# Substitutions in an antibody Fv against a DUF2087 domain-containing protein

The target, a DUF2087 domain-containing protein: MEDNKMTESEMKFRDATIRNFFDKEGRLKSIPGQKKKKLVLLEHLISKLNAENQYTEKEINAFIKQYHDDFCTIRREFIVQGFMDREDNMYRINGREMWTKWEELK

The starting Fv, numbered sequentially along each chain: VH: EVQLVESGGGLVQPGGSLRLSCATSGYISKLARIHWMRQAPGKGLEWVAGIRPGDSRKSHNQRFMDRFTISVDKSTSTAYMQMNSLRAEDTAVYYCARTVYSAEDYYEKGFDVWGQGTLVTVSS VL: DIQMTQSPSSLSASVGDRVTITCRASQDIDDELNWYQQKPGKAPKLLIYYADRLQSGVPSRFSGSGSGTDYTLTISSLQPEDFATYYCQQNNNSPRTFGQGTKVEIK

The two are predicted to dock like this:
């Protein structure tokens, strides 16, 4: 599978998921219950951060709160799904090889 | 079930080197970390280093960084610790152990699987 | 490094007693505190993670509590198999550090 390009079907699924779960102001309506859709959402939020930065917990909480009030759940999903690592009270974005990839789910 | 088995301990002279191995069996999440701890005879536990096999990200106790180097071979599911310039005070049982994040409650578990330990004796 | 201080260093108790072991961290560790049991000649065994979460397969007589810098392991009714040394360990900041241990002896 090519790492640098999504299929047309994958792009349509991602775009539909974002359209369905984010409002016109870009805020998250609800956290998807289905894992595949949840991963799309998490990846979308991660894309808005600078992959080369480290963030305090306060900074990550504030970032997530722009989109959804339940920042604790989303923050912990970033860790459990491999998008972020937490070390020495700092959060950083993992390389994509660590992510749980929605494209690889059925 | 996940199991960890250490090997490579033994008797070595001061200034010598040993390489410890931690072989894993069973499924290990890419988010897991493999760690080395040591316990000198009659003493407590000390964390030495850890590695995340998924991307080989390492963490080190700075006390040991100049002499001890951790690595992983993904193809054999084996973590290693190279120990150089060994001293008498490095005599200990060395354990490998795993940490993972709990998917149910989203917290990192502590060291939830340990090997049996391997004895390193540094003596003239 | 975050220093972890356990109290007491050792204790003797009878079967059925309530036993309490404390662990103090030199700075706030945000509940990232684990408890282990170690019997002679064996590897440590995880009992409690994240201050109060009971590890699978661990008897319910073990419980953890505390926050900030002060944490407690409680054995509600001591059993003969609970003879061991107990360690706390913080996971908040590198290096990961252990308390010096508490030896529990059965009278």
């Amino acid at each position: 599978m090519e790492d640098n390009k999504m299929t047309e079907s994958e792009m349509k699924f991602r775009d539909a998921t974002i359209r369905n779960f984010f409002d016109k102001e870009g805020r998250l309506k609800s956290i998807p219950g289905q894992k595949k859709k949840k991963l799309v959402l998490l990846e979308h939020l991660i894309s808005k951060l600078n992959a080369e930065n480290q963030y305090t917990e306060k900074e990550i909480n504030a970032f997530i709160k722009q989109y959804h009030d339940d920042f604790c759940t989303i923050r912990r999903e970033f860790i459990v799904q491999g998008f972020m690592d937490r070390e020495d009270n700092m959060y950083r974005i993992n390389g994509r090889e660590m992510w749980t990839k929605w494209e690889e789910l059925k | 079930e996940v199991q960890l088995v250490e090997s490579g301990g033994g008797l070595v002279q001061p200034g010598g080197s040993l390489r410890l191995s931690c072989a894993t069996s069973g499924y290990i999440s890419k988010l897991a970390r493999i760690h080395w701890m040591r316990q000198a005879p009659g003493k407590g536990l000390e964390w030495v280093a850890g590695i995340r096999p998924g991307d080989s990200r390492k963490s080190h106790n700075q006390r040991f960084m100049d002499r001890f180097t951790i690595s992983v071979d993904k193809s054999t599911s084996t973590a290693y610790m190279q120990m150089n310039s060994l001293r008498a005070e490095d005599t200990a049982v060395y354990y490998c152990a795993r940490t993972v994040y709990s998917a149910e409650d989203y917290y990192e578990k502590g060291f939830d699987v340990w090997g049996q330990g391997t004895l390193v004796t540094v003596s003239s | 490094d975050i220093q972890m201080t356990q109290s007491p260093s050792s204790l003797s108790a009878s079967v059925g007693d309530r036993v309490t072991i404390t662990c103090r961290a030199s700075q706030d560790i945000d509940d990232e505190l684990n408890w282990y049991q170690q019997k002679p000649g064996k590897a440590p065994k995880l009992l409690i993670y994240y201050a109060d979460r009971l590890q699978s397969g661990v008897p319910s007589r073990f419980s953890g509590s505390g926050s900030g810098t002060d944490y407690t392991l409680t054995i509600s009714s001591l059993q003969p198999e609970d003879f061991a040394t107990y360690y706390c360990q913080q996971n908040n900041n590198s290096p990961r550090t252990f308390g010096q241990g508490t030896k529990v002896e059965i009278k």

All structures and binding effects described here, however plausible, were computed rather than measured.

## 1. Heavy-chain R33P

The first candidate, heavy-chain R33P in CDR-H1, was predicted to bind more weakly than the starting design. Arg33 had formed a salt bridge with target Asp85, whereas proline made no lasting contact, and heavy-chain Leu31 also came away from target Val80. Proline offers neither charge nor reach, which probably explained the loss.

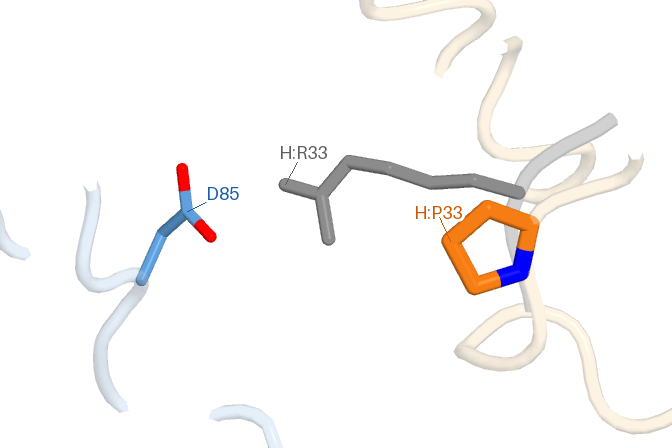
Heavy-chain R33P beside target Asp85, with the old side chain gray, the new one orange and the target blue. Each close-up shows one of several predicted models, with close polar atoms joined by dashes; the discussion ignores those that don't recur across predictions.

## 2. Heavy-chain L31N and light-chain N92F

Combining heavy-chain L31N (CDR-H1) with light-chain N92F (CDR-L3) was predicted to be harmful. Leu31 had rested against target Val80 and Gly82; asparagine instead hydrogen-bonded to the Val80 backbone. Phe92 replaced a hydrogen bond to target Asn89 with packing, and heavy-chain Tyr106 lost Val80. Reduced hydrophobic contact was a possible cause, but neither substitution was isolated.

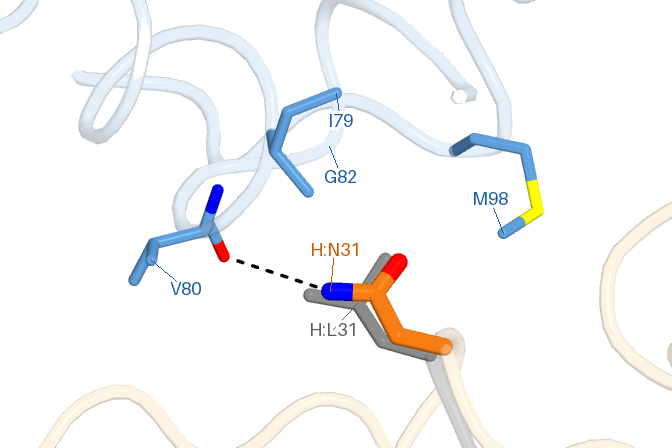
Heavy-chain L31N with target Ile79, Val80, Gly82 and Met98.

## 3. Heavy-chain K30N and light-chain E32L

Heavy-chain K30N (CDR-H1) plus light-chain E32L (CDR-L1) was predicted to be damaging. Asn30 still lay against target Met98 but lacked the lysine's hydrogen bonds to the Met98 and Trp99 backbones. Leu32 only grazed target Arg86, where glutamate had made a salt bridge. These losses apparently outweighed removing a positive charge near target Lys101.

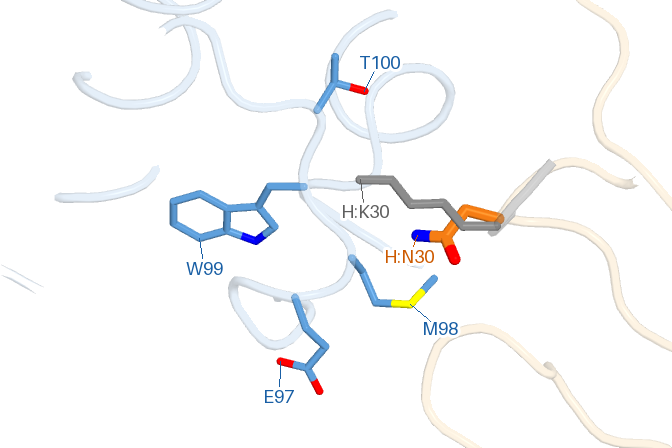
Heavy-chain K30N with target Glu97, Met98, Trp99 and Thr100.

## 4. Heavy-chain Y101S

With heavy-chain Y101S in CDR-H3, the Fv was predicted to bind more weakly. The tyrosine had packed against target Ile79, which serine hardly reached, and heavy-chain Tyr106 lost contact with target Val80. Serine was probably too small to cover this hydrophobic stretch of helix.

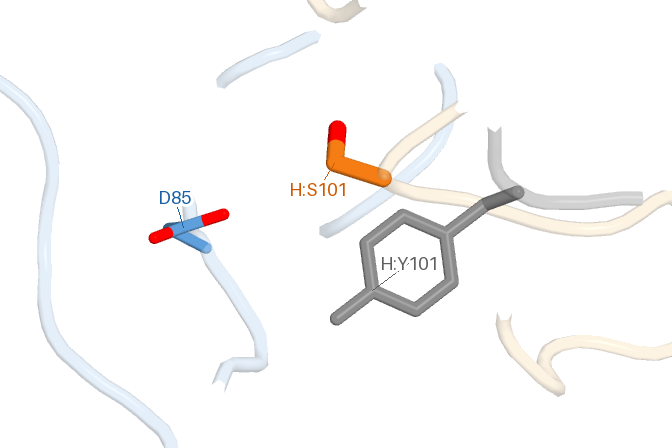
Heavy-chain Y101S near target Asp85, with the old binder overlaid on the new pose.

## 5. Heavy-chain R33L

Heavy-chain R33L was predicted to be severely damaging, leaving the starting design as the running best. Leucine could not replace arginine's salt bridge to target Asp85. The complex could not be modelled reliably, however, so no contacts explained why the penalty was so large.

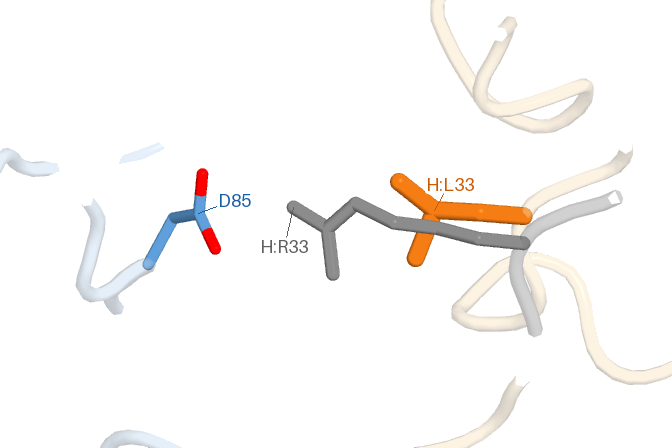
Heavy-chain R33L with target Asp85.

## 6. Heavy-chain Y107R and light-chain N93L

The candidate carrying heavy-chain Y107R (CDR-H3) and light-chain N93L (CDR-L3) was predicted to bind more tightly and became the running best. Tyr107 had only brushed target Arg76, while arginine lay against target Arg86. Leu93 turned a marginal contact with target Asp88 into packing.

Nearby, the heavy-chain Ala103 backbone gained a hydrogen bond to target Arg76, and heavy-chain Tyr106 exchanged target Val80 for Ile79 and a hydrogen bond to Glu57. Light-chain Asp30 no longer sat near that glutamate's like charge. The benefit may have come from this broader resettling, with each substitution's share unknown.

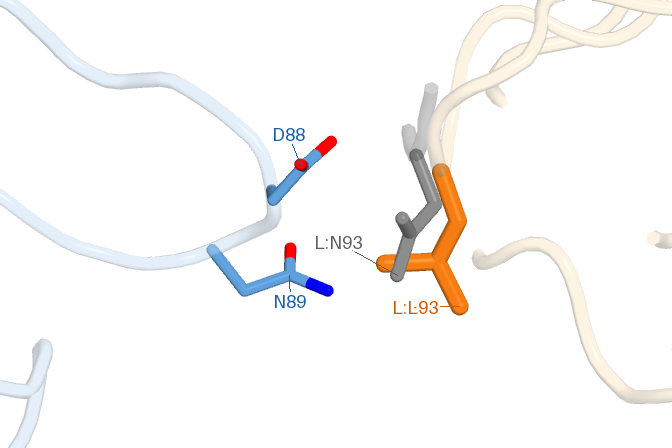
Light-chain N93L with target Asp88 and Asn89.

## 7. Heavy-chain Y101R and light-chain R96S

Together, heavy-chain Y101R and light-chain R96S (CDR-L3) were predicted to be harmful. Arg101 kept the packing against target Ile79 and added a salt bridge to Asp85, while Ser96 gave up a faint contact with target Glu87. Heavy-chain Leu31 lost target Val80, and light-chain Ser94 lost its hydrogen bond to target Asp88. The extra salt bridge apparently did not compensate.

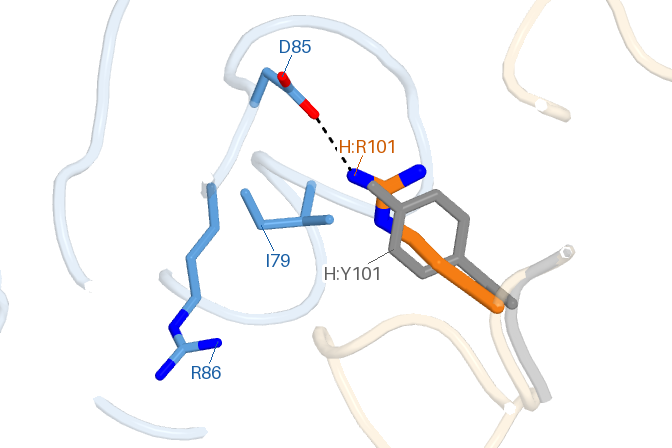
Heavy-chain Y101R with target Ile79, Asp85 and Arg86.

## 8. Heavy-chain R52F and R57V

After the CDR-H2 substitutions R52F and R57V in the heavy chain, the Fv was predicted to bind far more weakly. Arg52 had packed against target Asp85 and Met98, salt-bridged Asp85 and hydrogen-bonded to Asn94; Arg57 had leaned on target Arg92. The Fv now adopted a different pose, with Phe52 on target Glu8 and Val57 on Met11, suggesting that one or both arginines had anchored the original.

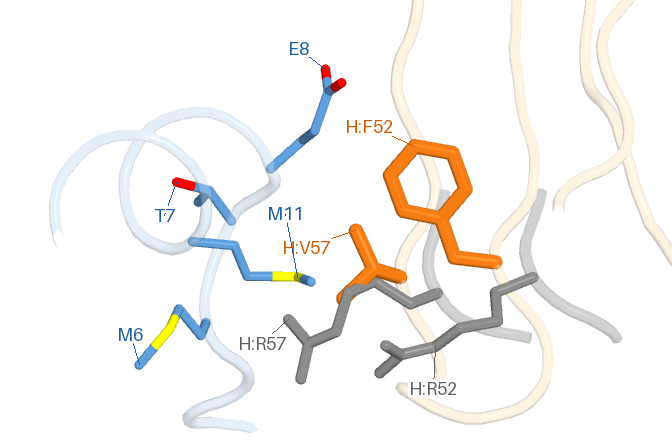
Heavy-chain R52F and R57V with target Met6, Thr7, Glu8 and Met11, the old binder overlaid on the new pose.

## 9. Heavy-chain L31F

On its own, heavy-chain L31F was predicted to be damaging. Leucine had touched target Val80 and Gly82, but phenylalanine found no stable partner. Neighbouring Lys30 lost its packing against target Met98 and its hydrogen bonds to the Glu97 and Trp99 backbones. Although heavy-chain Arg33 and Ser59 picked up target Glu87, and Tyr106 regained Val80, the ring seemed to unsettle CDR-H1 in this background.

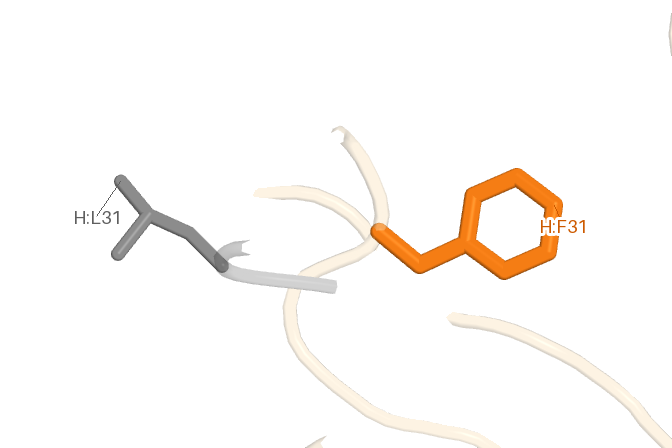
Heavy-chain L31F, with the old binder overlaid on the new pose and no target residue near enough to draw.

## 10. Heavy-chain R52I and Y101F

Pairing heavy-chain R52I with Y101F was predicted to be very harmful. Ile52 kept target Met98 but lost the Asp85 salt bridge and Asn94 hydrogen bond, while Phe101 still covered target Ile79. Heavy-chain Tyr106 and Arg107 stopped packing against target Arg86, and new bonds to target Glu87 did not rescue the candidate. Losing Arg52 was the likelier cause, though it was never tested alone.

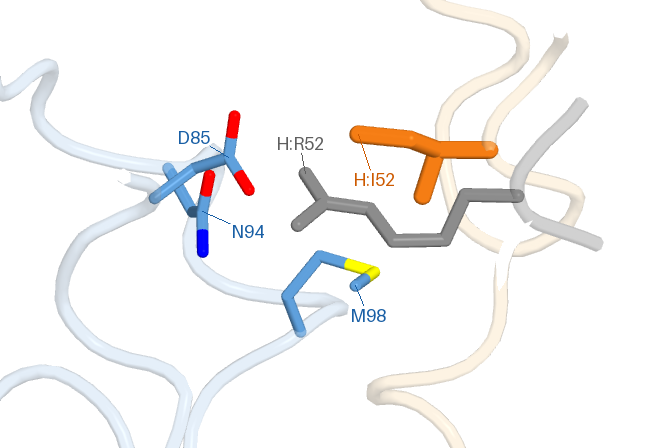
Heavy-chain R52I with target Asp85, Asn94 and Met98.

## 11. Heavy-chain Y106D

Heavy-chain Y106D in CDR-H3 was predicted to be advantageous, and this candidate replaced candidate 6 as the running best. Tyrosine had hydrogen-bonded to target Glu57 and packed against Arg76, Ile79, Arg86 and Tyr91. Aspartate retained Arg76 and Ile79, salt-bridged target Arg75 and hydrogen-bonded to Tyr91.

A carboxylate plausibly suited this arginine-rich helix. It also sat near acidic Glu57, but heavy-chain Arg107 now formed a salt bridge there, perhaps easing the repulsion despite its own proximity to target Arg75 and Arg86.

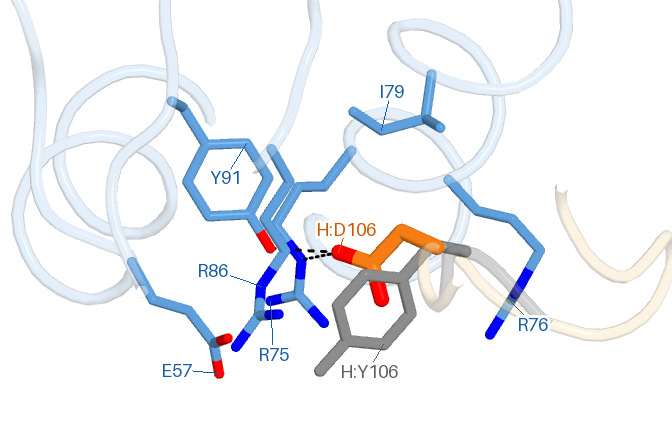
Heavy-chain Y106D with target Glu57, Arg75, Arg76, Ile79, Arg86 and Tyr91.

## 12. Heavy-chain D105I and light-chain N92L

Adding heavy-chain D105I (CDR-H3) and light-chain N92L gave a candidate predicted to bind more tightly, which became the running best. Asp105 had skimmed target Arg76 and Val80, and isoleucine made no persistent contact. Leu92 packed against target Asn89 in place of a hydrogen bond.

Heavy-chain Ala103 and Arg57 gained packing against target Arg76 and Arg92, respectively, and heavy-chain Asp106 was no longer close to target Glu57. The gain may thus have been partly indirect, and neither substitution could be credited alone.

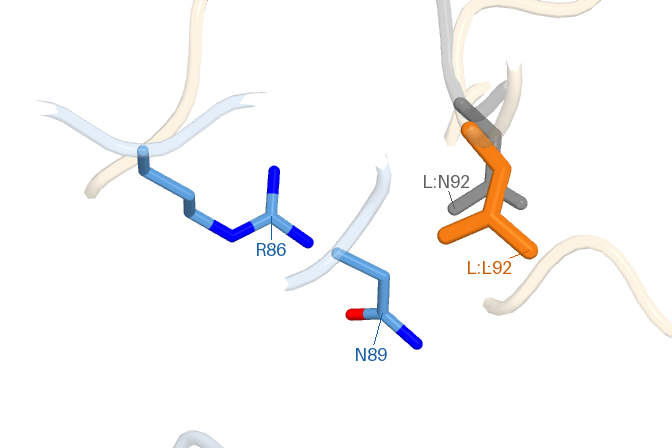
Light-chain N92L with target Arg86 and Asn89.

## 13. Heavy-chain L31F and R33K

Heavy-chain L31F with R33K was predicted to be tolerated, without displacing the running best. Lys33 preserved arginine's salt bridges to target Asp85 and Glu87, suggesting that positive charge was what mattered. Phe31 lay against target Gly82 and Met98 instead of Val80. Unlike in candidate 9, the ring found partners, possibly because of Lys33 or the intervening substitutions.

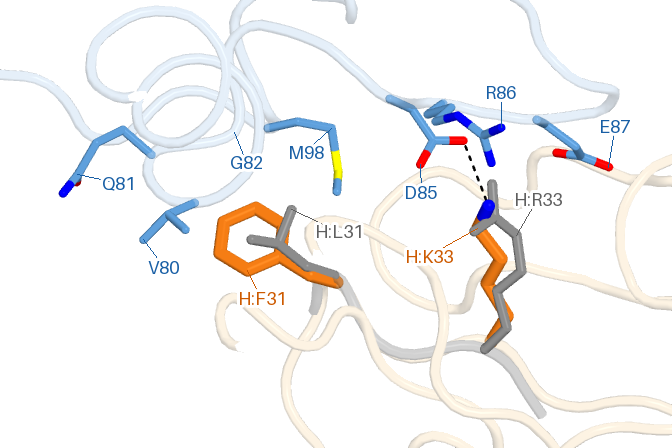
Heavy-chain L31F and R33K with target residues including Val80, Gly82, Asp85, Glu87 and Met98.

## 14. Heavy-chain K30R and light-chain L92I

Predicted binding was essentially unchanged by heavy-chain K30R and light-chain L92I, and neither was kept. Like lysine, Arg30 packed against target Met98 and hydrogen-bonded to its backbone, and it added a hydrogen bond to Thr100. Ile92 contacted target Asn89 as leucine had. Both conservative replacements appeared to do the same jobs.

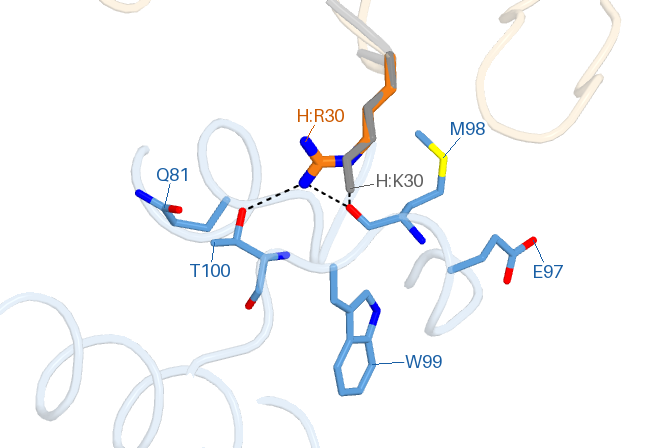
Heavy-chain K30R with target Gln81, Glu97, Met98, Trp99 and Thr100.

## 15. Heavy-chain D55S

Heavy-chain D55S in CDR-H2 was predicted to be harmless but no improvement, so the running best stood. Serine stayed against target Met98 and removed a negative charge near Glu97. Heavy-chain Arg33 gained contacts with target Arg86 and Glu87, while heavy-chain Lys30 stopped packing against Met98 and Arg52 lost target Asn94. Gains and losses may have cancelled.

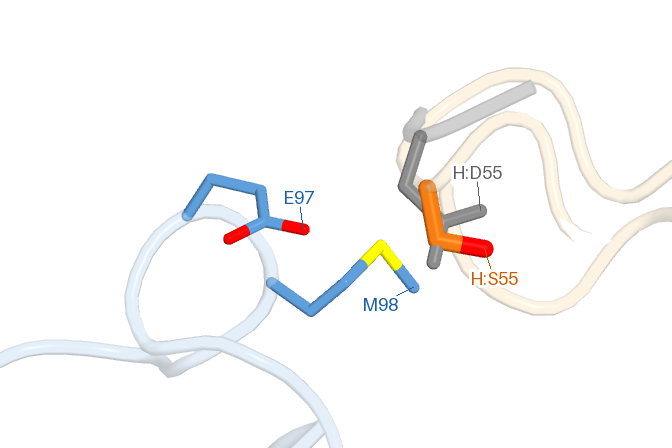
Heavy-chain D55S with target Glu97 and Met98.

## 16. Heavy-chain R107Y

The heavy-chain reversion R107Y was predicted to be neutral and was not adopted. Tyrosine still packed against target Arg86 and replaced the Glu57 salt bridge with a hydrogen bond. Relief from repulsion by target Arg75 and Arg86 may have balanced that exchange. Arginine appeared dispensable here, although it might have mattered in candidate 6.

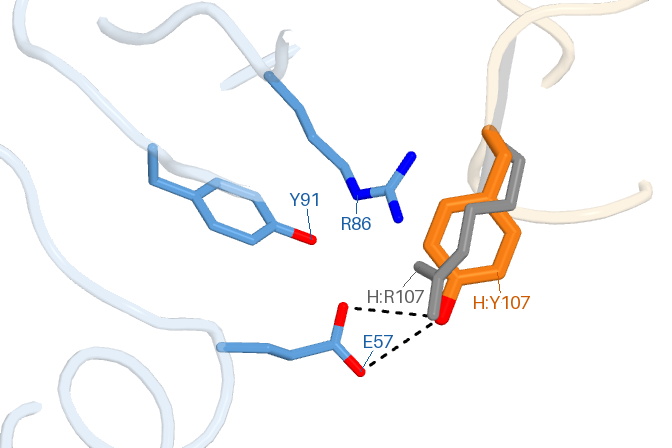
Heavy-chain R107Y with target Glu57, Arg86 and Tyr91.

## The overall best and what the predictions favored

Candidate 12 was the overall best and was predicted to bind far more tightly than the start, with a confidently modelled interface. It carried heavy-chain D105I, Y106D and Y107R and light-chain N92L and N93L.

Its sequence: VH: EVQLVESGGGLVQPGGSLRLSCATSGYISKLARIHWMRQAPGKGLEWVAGIRPGDSRKSHNQRFMDRFTISVDKSTSTAYMQMNSLRAEDTAVYYCARTVYSAEIDREKGFDVWGQGTLVTVSS VL: DIQMTQSPSSLSASVGDRVTITCRASQDIDDELNWYQQKPGKAPKLLIYYADRLQSGVPSRFSGSGSGTDYTLTISSLQPEDFATYYCQQNLLSPRTFGQGTKVEIK

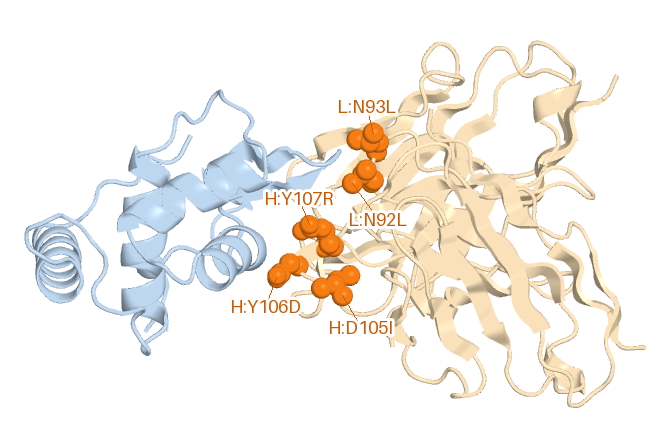
The final complex, with the target pale blue, the binder pale orange and side chains differing from the start as orange spheres.

The predictions favored positive side chains facing target Asp85 and Glu87: arginine or lysine at heavy-chain 33, alongside Arg52 and Arg57. They favored carboxylates opposite the target's arginines, with heavy-chain Asp106 at Arg75 and Arg76 (the only gain from a lone substitution) and light-chain Glu32 at Arg86.

Around those charges, they favored heavy-chain Tyr101 and Leu31 over target Ile79 and Val80, and lysine or arginine at heavy-chain 30 for the target Met98 backbone. Aliphatic residues at light-chain 92 and 93 fitted against target Asn89 and Asp88, though they were tested only in pairs with other substitutions. Heavy-chain 55 and 107 allowed some latitude.

The predictions argued against nonpolar replacements for heavy-chain Arg33 or Arg52 and against shrinking Tyr101 to serine, while phenylalanine at heavy-chain 31 was a risk that depended on its surroundings.